# Editing a helical minibinder against a bacterial DUF1844 protein

The surface that the binder covers is mostly helical. It combines a helix near the target's N-terminus, the loop that follows it, and part of a helix further along the chain, and it mixes nonpolar side chains with amides and charges. The target is a bacterial DUF1844 domain-containing protein, of which the sequence shown may be a single domain. The binder is a 75-residue minibinder.

Target sequence: MSENNQKSEALFMQLVLTFQMAAWQQMGKIKNPLTDKVERDLYQAQYSIDILEMLRSKTAGNLNDNEKQFLNKILSELQLNYIDEMSKEKKEREQKKETVKEEQGAEVKEEEKETAVKEKDEKNQEEKPKKSQKTGGEKSRRKSSKK

Starting binder: SLEELERRIRVLDRLMEIVRMQMRTVKEFFEEASREKGEDLSGKMEVYLSVFEEKEGAYRRAEEEVIREYRRASQ

Structure prediction before any mutation:
Amino acid sequence: MSENNQKSEALFMQLVLTFQMAAWQQMGKIKNPLTDKVERDLYQAQYSIDILEMLRSKTAGNLNDNEKQFLNKILSELQLNYIDEMSKEKKEREQKKETVKEEQGAEVKEEEKETAVKEKDEKNQEEKPKKSQKTGGEKSRRKSSKK
Amino acid sequence: SLEELERRIRVLDRLMEIVRMQMRTVKEFFEEASREKGEDLSGKMEVYLSVFEEKEGAYRRAEEEVIREYRRASQ
Repeated sequence: MSENNQKSEALFMQLVLTFQMAAWQQMGKIKNPLTDKVERDLYQAQYSIDILEMLRSKTAGNLNDNEKQFLNKILSELQLNYIDEMSKEKKEREQKKETVKEEQGAEVKEEEKETAVKEKDEKNQEEKPKKSQKTGGEKSRRKSSKK
Repeated sequence: SLEELERRIRVLDRLMEIVRMQMRTVKEFFEEASREKGEDLSGKMEVYLSVFEEKEGAYRRAEEEVIREYRRASQ
């Protein structure tokens, strides 16, 4: 009765979290358990998010408040992080284009986007610290050597 | 082979870590809901977490079995 309903709700949350963890891993936020590497594949991350959106659509009208709020919260967080990772990947591509353009400088026509070569894959400041450290400014917590 | 057994142990360790991360997310959800509603939801939260604890326990038992098999094969 109520215990069975609570178990069903917990299983629903577990199902949602399975795809959340997949998306998190595919965004480069955690290691892939099979390869033991941090890898980014935003196409696959979007696919994982699309599955959760489909789940929300197919279950519309059949979720209790906890299930609905949990799914909505997870999806909202995933989509925000996905957009952020897309922006990082775009910047990385633009910096790479700028480097290639400079090496082919003999080819006169270039309208470069200012960037510099930096091998920074995971050295993003989003490297998770702790408390949402979206540095609102600089309160003396510069990631690199500030400490 | 010993290599295959080692790989299974590592995968099981990673799966348990994933379950623990999922439990933390569920815990945070109920703690936030408790603050928003002004209600103590810890009893309900523990019921939900027990489902995840059961899954983690199953992984742990499977890993213990693989470890025993590894030890026998490596003697």

Nothing here is measured: every structure and outcome comes from a predictive model. Each trial edits the running best and is compared with it, and edits are carried forward only when they improve on it. All edits are in the binder. The starting design, which the model cannot place on the target with confidence, is the first running best.

## The middle and end of the first helix

Trial 1 makes F29V, and computed binding goes down. The edit replaces a large aromatic ring in the binder's first helix with a small, branched side chain. Neither version has a reliable pose, so contacts cannot explain the drop.

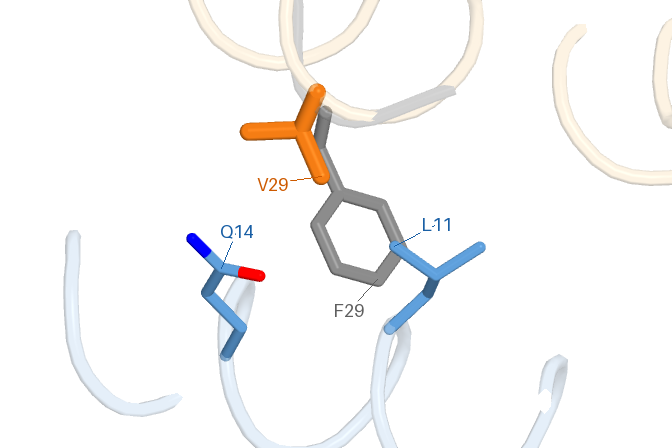
F29V with target Leu11 and Gln14, the old binder overlaid on the new pose, with the old side chain gray, the new one orange and target residues blue, as in all close-ups. These views use one predicted model apiece and draw its polar contacts as dashes; the text follows the consensus of the predictions, so the two can differ.

In trial 2, E32R/K37R leaves computed binding about level. Binder Arg37 hydrogen bonds to target Asn66 and Gln69, while binder Arg32 brings a positive charge close to that of target Lys73. A favorable and an unfavorable contact may offset each other, though the unedited design offers no dependable pose for comparison.

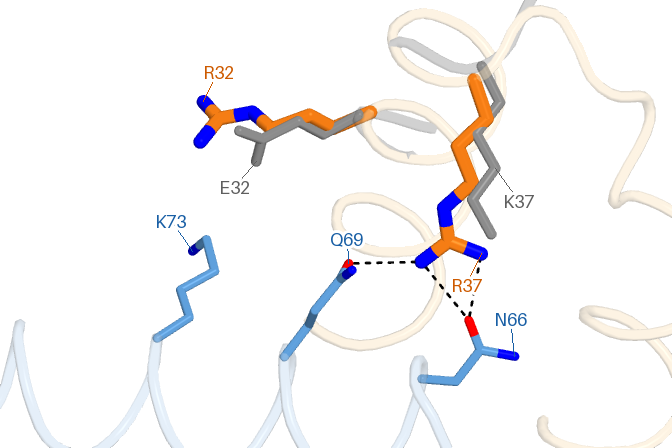
E32R/K37R with target Asn66, Gln69 and Lys73.

Trial 3, E32Q, performs much like the running best in silico. Removing this negative charge from the first helix keeps the side chain's size, and the binder's placement stays uncertain.

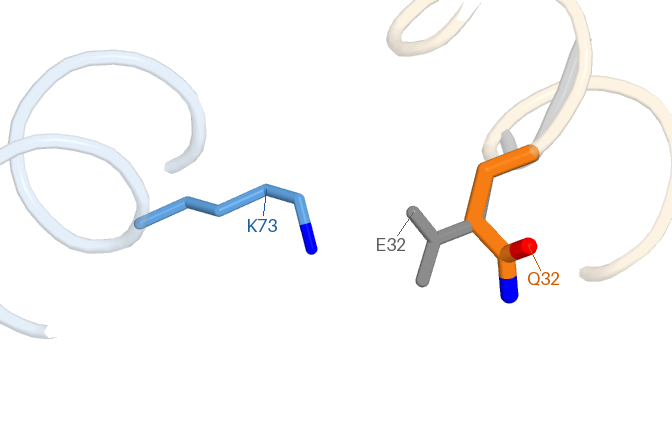
E32Q with target Lys73.

With Q22L/K37N, trial 4 is inferior by the score. The first helix loses an amide to a nonpolar leucine and a lysine to a short, neutral asparagine. There is still no trustworthy pose, and neither edit can be singled out.

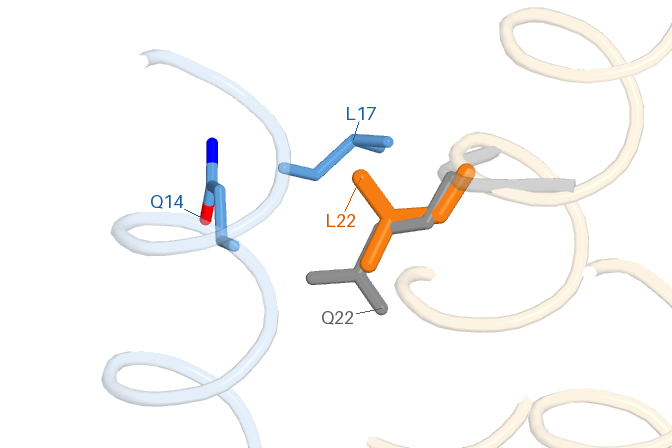
Q22L with target Gln14 and Leu17, the old binder overlaid on the new pose.

## The face formed by both helices

Trial 5 introduces R14G/Y48T, and the design is more likely to bind, by the model. A pose now emerges in which binder Thr48, in the second helix, rests against target Ala10, and binder Gly14, in the first, just grazes Pro33 in the target's loop. Both edits remove bulk, which may let the helices settle closer to the target, but their contributions are not separated. Both enter the running best.

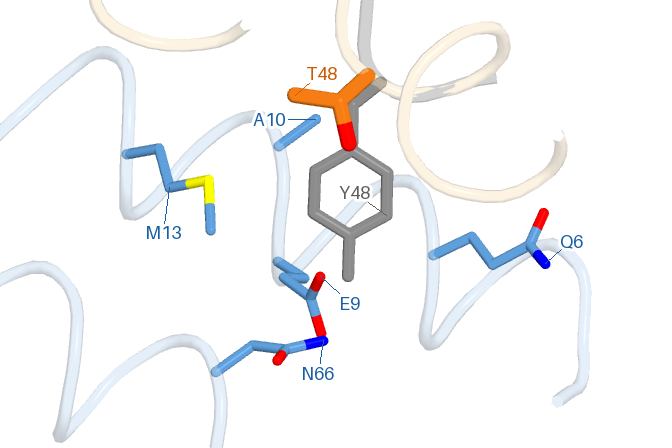
Y48T with target Gln6, Glu9, Ala10, Met13 and Asn66.

Trial 6 makes Q22E, and computed binding goes up sharply. Binder Glu22 lies against target Leu17 and Met21, just as the glutamine does. The two side chains have nearly the same shape, which points to the new negative charge, although the contacts do not reveal why it helps. The edit is carried forward.

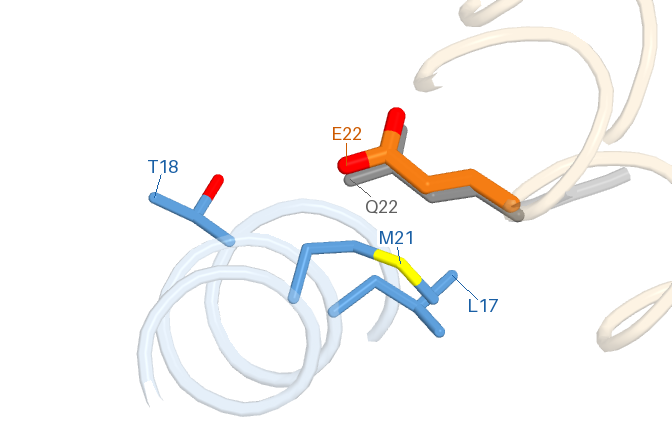
Q22E with target Leu17, Thr18 and Met21.

## The rim and the patch around target Phe70

For R7H/A33K in trial 7, the score shows no real difference. Neither original residue keeps a steady contact. Binder His7 now brushes target Leu34, and binder Lys33 forms a salt bridge with target Asp65, hydrogen bonds to Asn66 and Gln69, and leans on Asn66. Binder Lys37 meanwhile loses its hydrogen bond to target Asn66, so one lysine may partly be standing in for another.

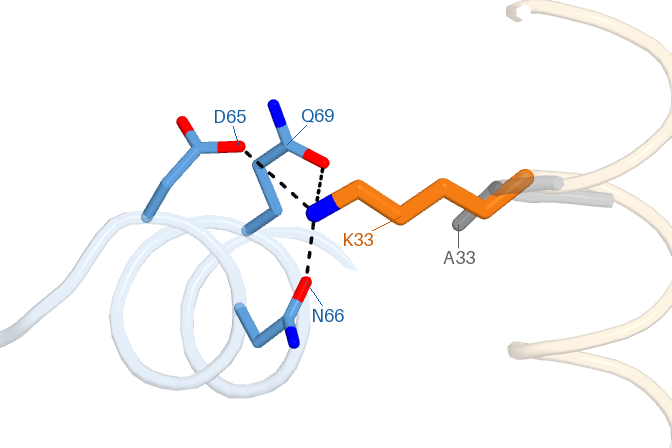
A33K with target Asp65, Asn66 and Gln69.

Trial 8, F29I/V51F, underperforms badly in silico. Binder Phe29 spans target Met13, Asn66, Gln69 and Phe70. The isoleucine keeps only Phe70 of these and touches Lys73 and Ile74 instead, while binder Thr25 loses contact with target Phe70. In the second helix, binder Phe51 retains the valine's contact with target Ala10 and adds Lys7. A need for the broad ring at position 29 would fit both this trial and F29V, but the added bulk at position 51 could also be responsible.

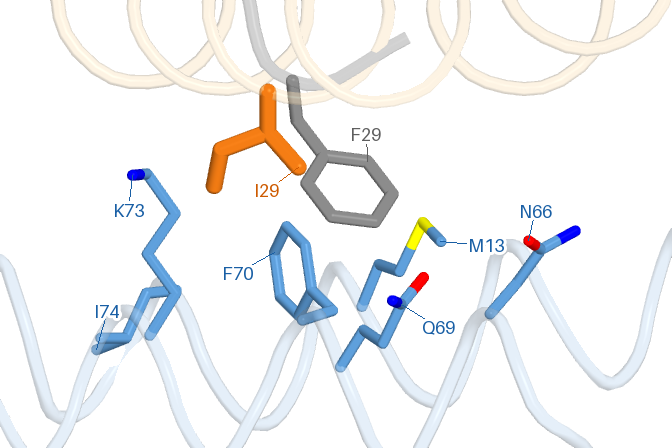
F29I with target Met13, Asn66, Gln69, Phe70, Lys73 and Ile74.

Computed binding holds steady with K44L in trial 9. Binder Lys44, in the second helix, forms a salt bridge with target Glu9, and the leucine replaces it with packing against Gln6 and Glu9. Either the packing compensates or the ion pair contributes little, as is common where water competes for the charges.

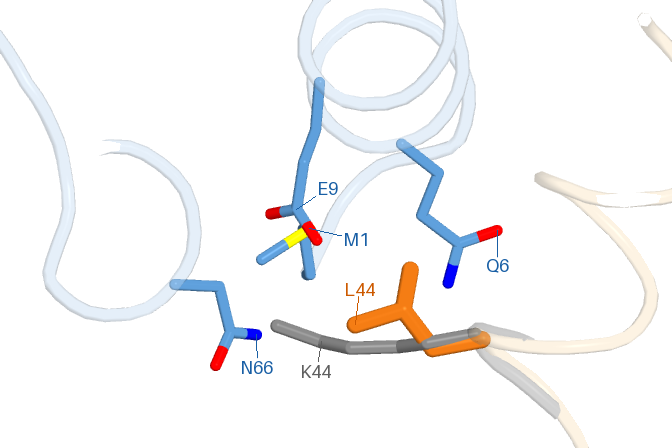
K44L with target Met1, Gln6, Glu9 and Asn66.

Trial 10 combines I18L/A33K and is about as likely to bind as the running best, by the model. Binder Ile18 touches target Met21 and Pro33, whereas the leucine reaches only Pro33. Binder Lys33 again engages target Asp65, Asn66 and Gln69, and binder Lys37 again gives up its hydrogen bond. In neither pairing do these extra polar contacts bring a net gain.

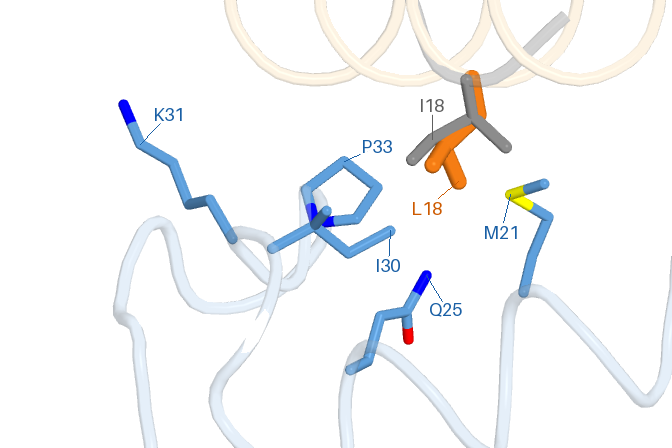
I18L with target Met21, Gln25, Ile30, Lys31 and Pro33.

G43A, in trial 11, is on a par with the running best by the score. Alanine generally suits a helix better than glycine, but neither residue has a lasting contact with the target from this spot in the second helix.

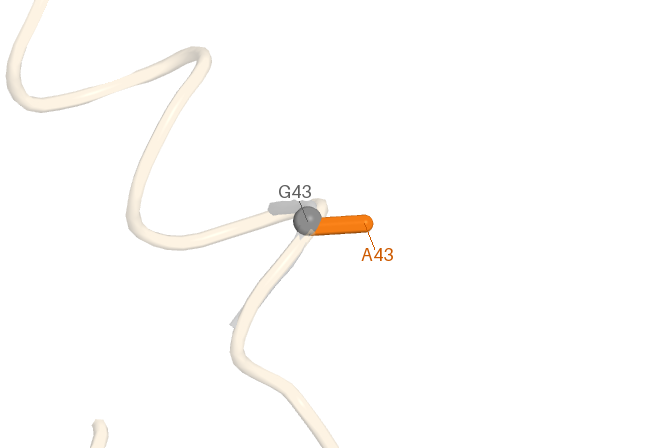
G43A, with no target residue near enough to be drawn.

## Target Leu17, Met21 and the adjoining loop

Trial 12 makes E22L, and computed binding goes down steeply. Binder Glu22 sits against target Leu17 and Met21, and with leucine in its place the model can no longer settle on a pose. Those nonpolar neighbors might seem to invite a leucine, yet the result suggests that the glutamate's polar end matters as well as its carbon chain.

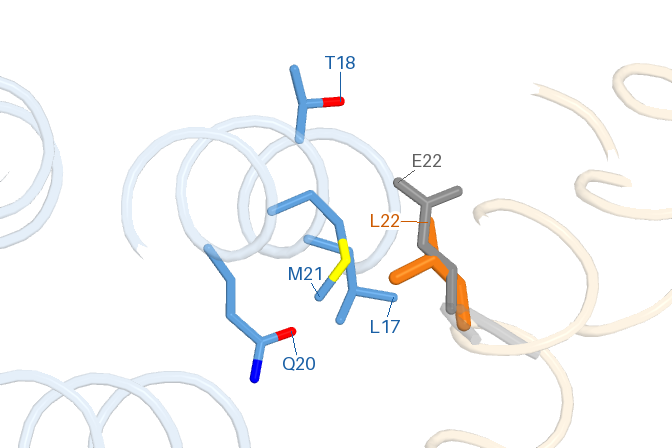
E22L with target Leu17, Thr18, Gln20 and Met21.

In trial 13, L15F/I67E neither outperforms nor underperforms in silico. Binder Leu15 touches target Pro33, and the larger phenylalanine extends to Leu34, while binder Val11 loses its own contact with that leucine. Binder position 67, in the second helix, makes no steady contact as either residue.

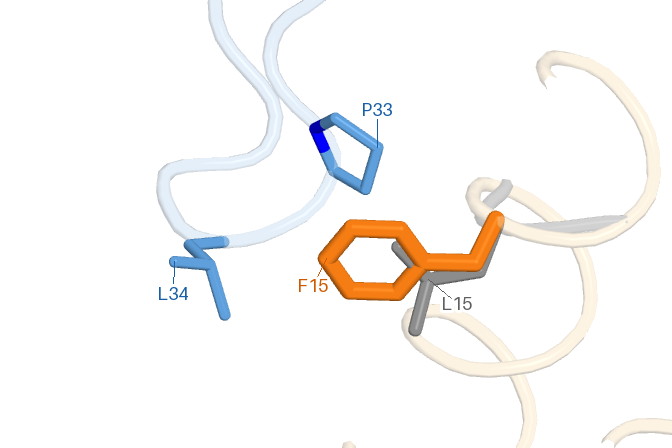
L15F with target Pro33 and Leu34, the old binder overlaid on the new pose.

Trial 14 makes L15F alone, and computed binding is essentially unchanged. The ring again covers target Pro33 and Leu34, where the leucine meets only Pro33. The loop appears to accept a larger nonpolar side chain without rewarding it, and the two trials together suggest that I67E has little effect.

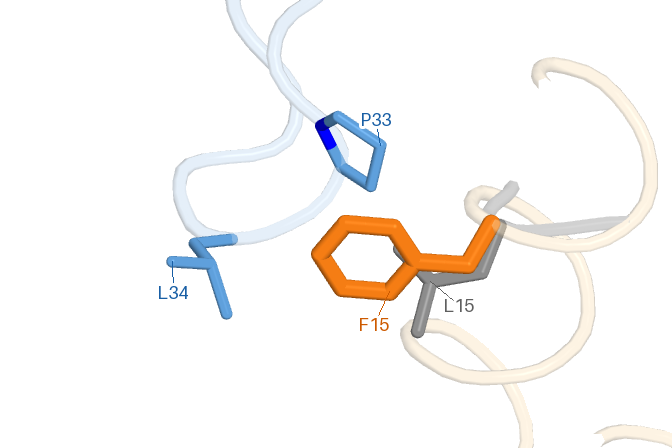
L15F with target Pro33 and Leu34.

With E22D, trial 15 is less likely to bind, by the model. Aspartate keeps the charge but is one methylene shorter. It touches target Leu17 and no longer Met21, and binder Leu15 comes away from target Pro33. Charge alone therefore seems insufficient, and reach probably counts too.

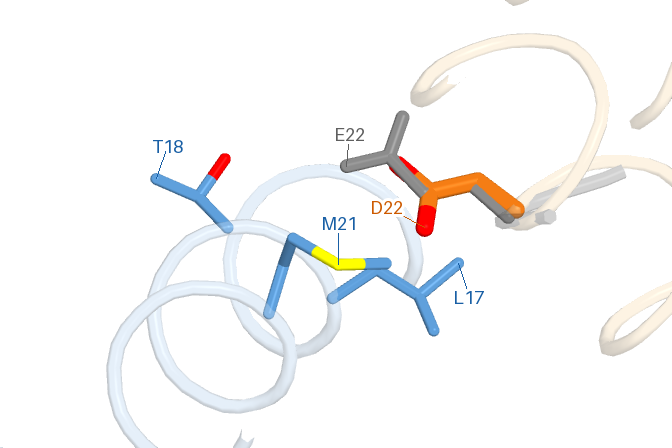
E22D with target Leu17, Thr18 and Met21.

## The second helix and target Gln14

Trial 16, F52Q, is superior by the score. Binder Phe52 lies against target Gln14 and Leu17, whereas the glutamine hydrogen bonds to Gln14. Binder Glu22 gains a hydrogen bond to the same residue, binder Val51 now packs against it, and binder Thr48 reaches target Met13. Replacing the ring with a slimmer amide plausibly gives the target's glutamine polar partners and lets the neighbors fit more closely. The edit joins the running best.

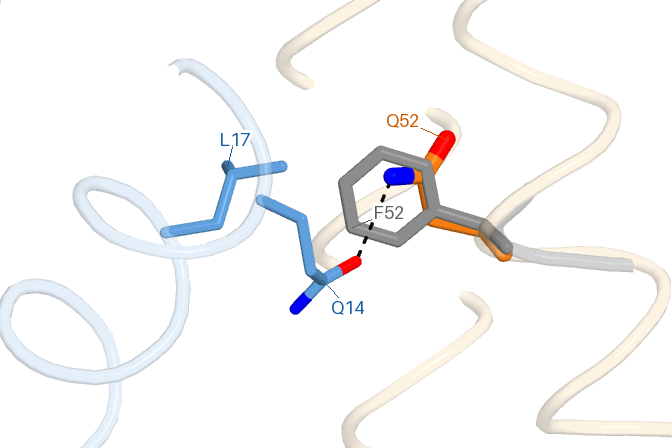
F52Q with target Gln14 and Leu17, the old binder overlaid on the new pose.

V47I leaves computed binding much the same in trial 17. Both branched side chains rest on target Gln6 at the edge of the site, and the extra carbon finds no new partner.

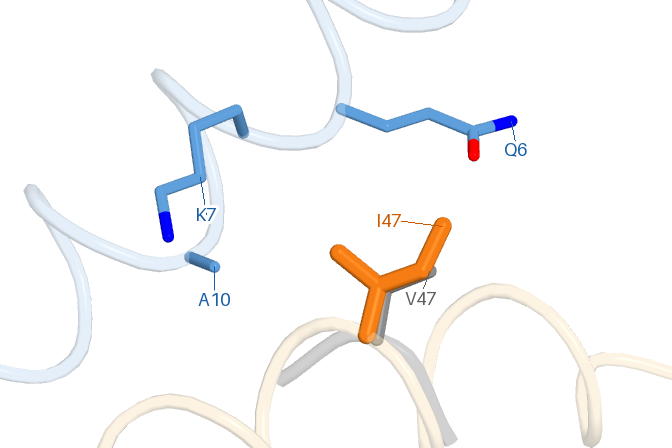
V47I with target Gln6, Lys7 and Ala10.

Trial 18, K55D, roughly matches the running best in silico. Binder Lys55 lies along target Gln14, while the short aspartate has no stable contact. Since both the lost contact and the reversed charge are tolerated, this position probably contributes little.

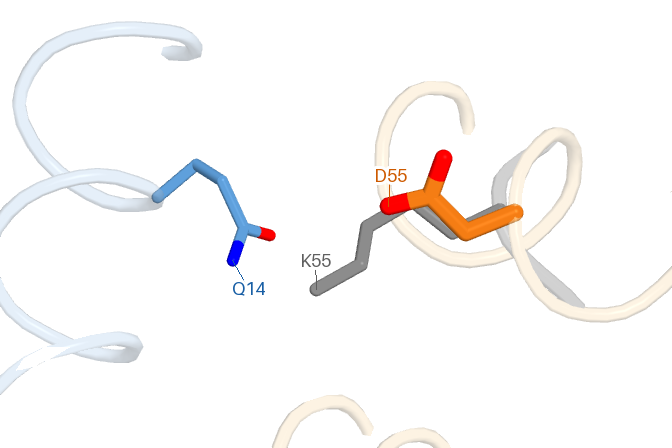
K55D with target Gln14.

Trial 19 makes E22D in the design that now carries Gln52, and it is far less likely to bind, by the model. The aspartate keeps target Leu17 but loses both the contact with Met21 and the hydrogen bond to Gln14. Binder Gln52 and Lys55 also part from target Gln14, and binder Val51 from target Ala10. The penalty is greater than in trial 15, perhaps because the glutamate now supports a network linking both binder helices to the target.

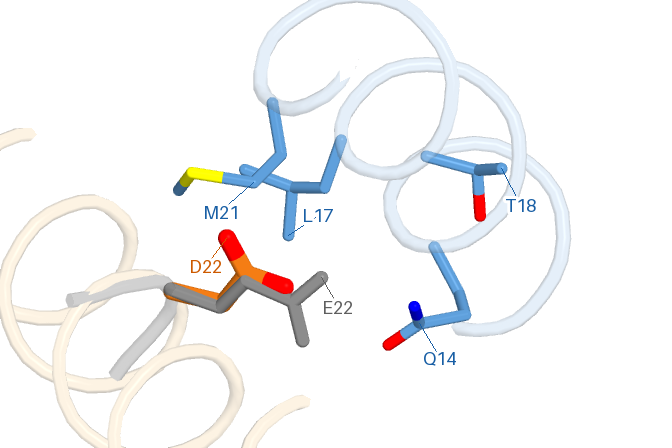
E22D with target Gln14, Leu17, Thr18 and Met21.

## The interface as a whole

The overall best is the design from trial 16, carrying R14G/Q22E/Y48T/F52Q. Its computed binding is far above that of the start, and its interface is predicted with confidence.

Final binder: SLEELERRIRVLDGLMEIVRMEMRTVKEFFEEASREKGEDLSGKMEVTLSVQEEKEGAYRRAEEEVIREYRRASQ

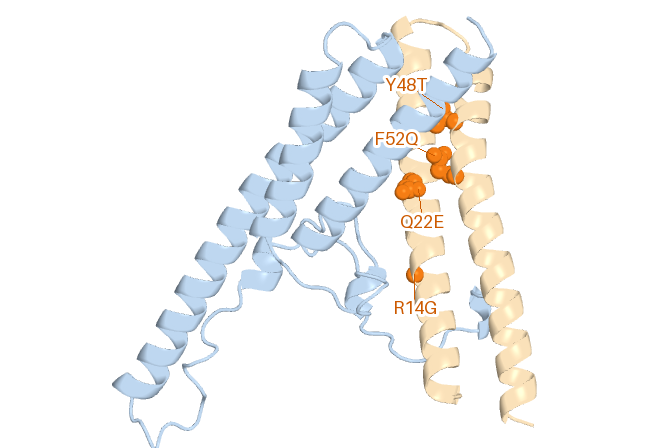
The final complex, with the target pale blue, the binder pale orange and the side chains that differ from the start as orange spheres.

The predictions most clearly favor glutamate at binder position 22, long enough to lie across target Leu17 and Met21 and hydrogen bond to Gln14. They also favor glutamine over phenylalanine at binder position 52, as a second polar partner for target Gln14. Small residues at binder positions 14 and 48, facing target Pro33 and Ala10 respectively, are favored as a pair.

Nonpolar packing surrounds this polar center. Binder Phe29 covers target Met13 and Phe70, with support from binder Thr25 and Phe30, and is probably best kept aromatic. Binder Val51 meets target Ala10, Leu11 and Gln14. Binder Val11, Leu15, Ile18 and Met21 together cover target Met21 and the loop residues Ile30, Pro33 and Leu34, and the nonpolar swaps tried at positions 15 and 18 are tolerated.

At the rim, binder Glu32 pairs with target Lys73, binder Lys37 with target Asn66, and binder Lys44 with target Glu9, but none of the rim edits improves predicted binding. The predictions argue against leucine, aspartate or a return to glutamine at position 22, against valine at position 29, and against combining isoleucine there with phenylalanine at position 51.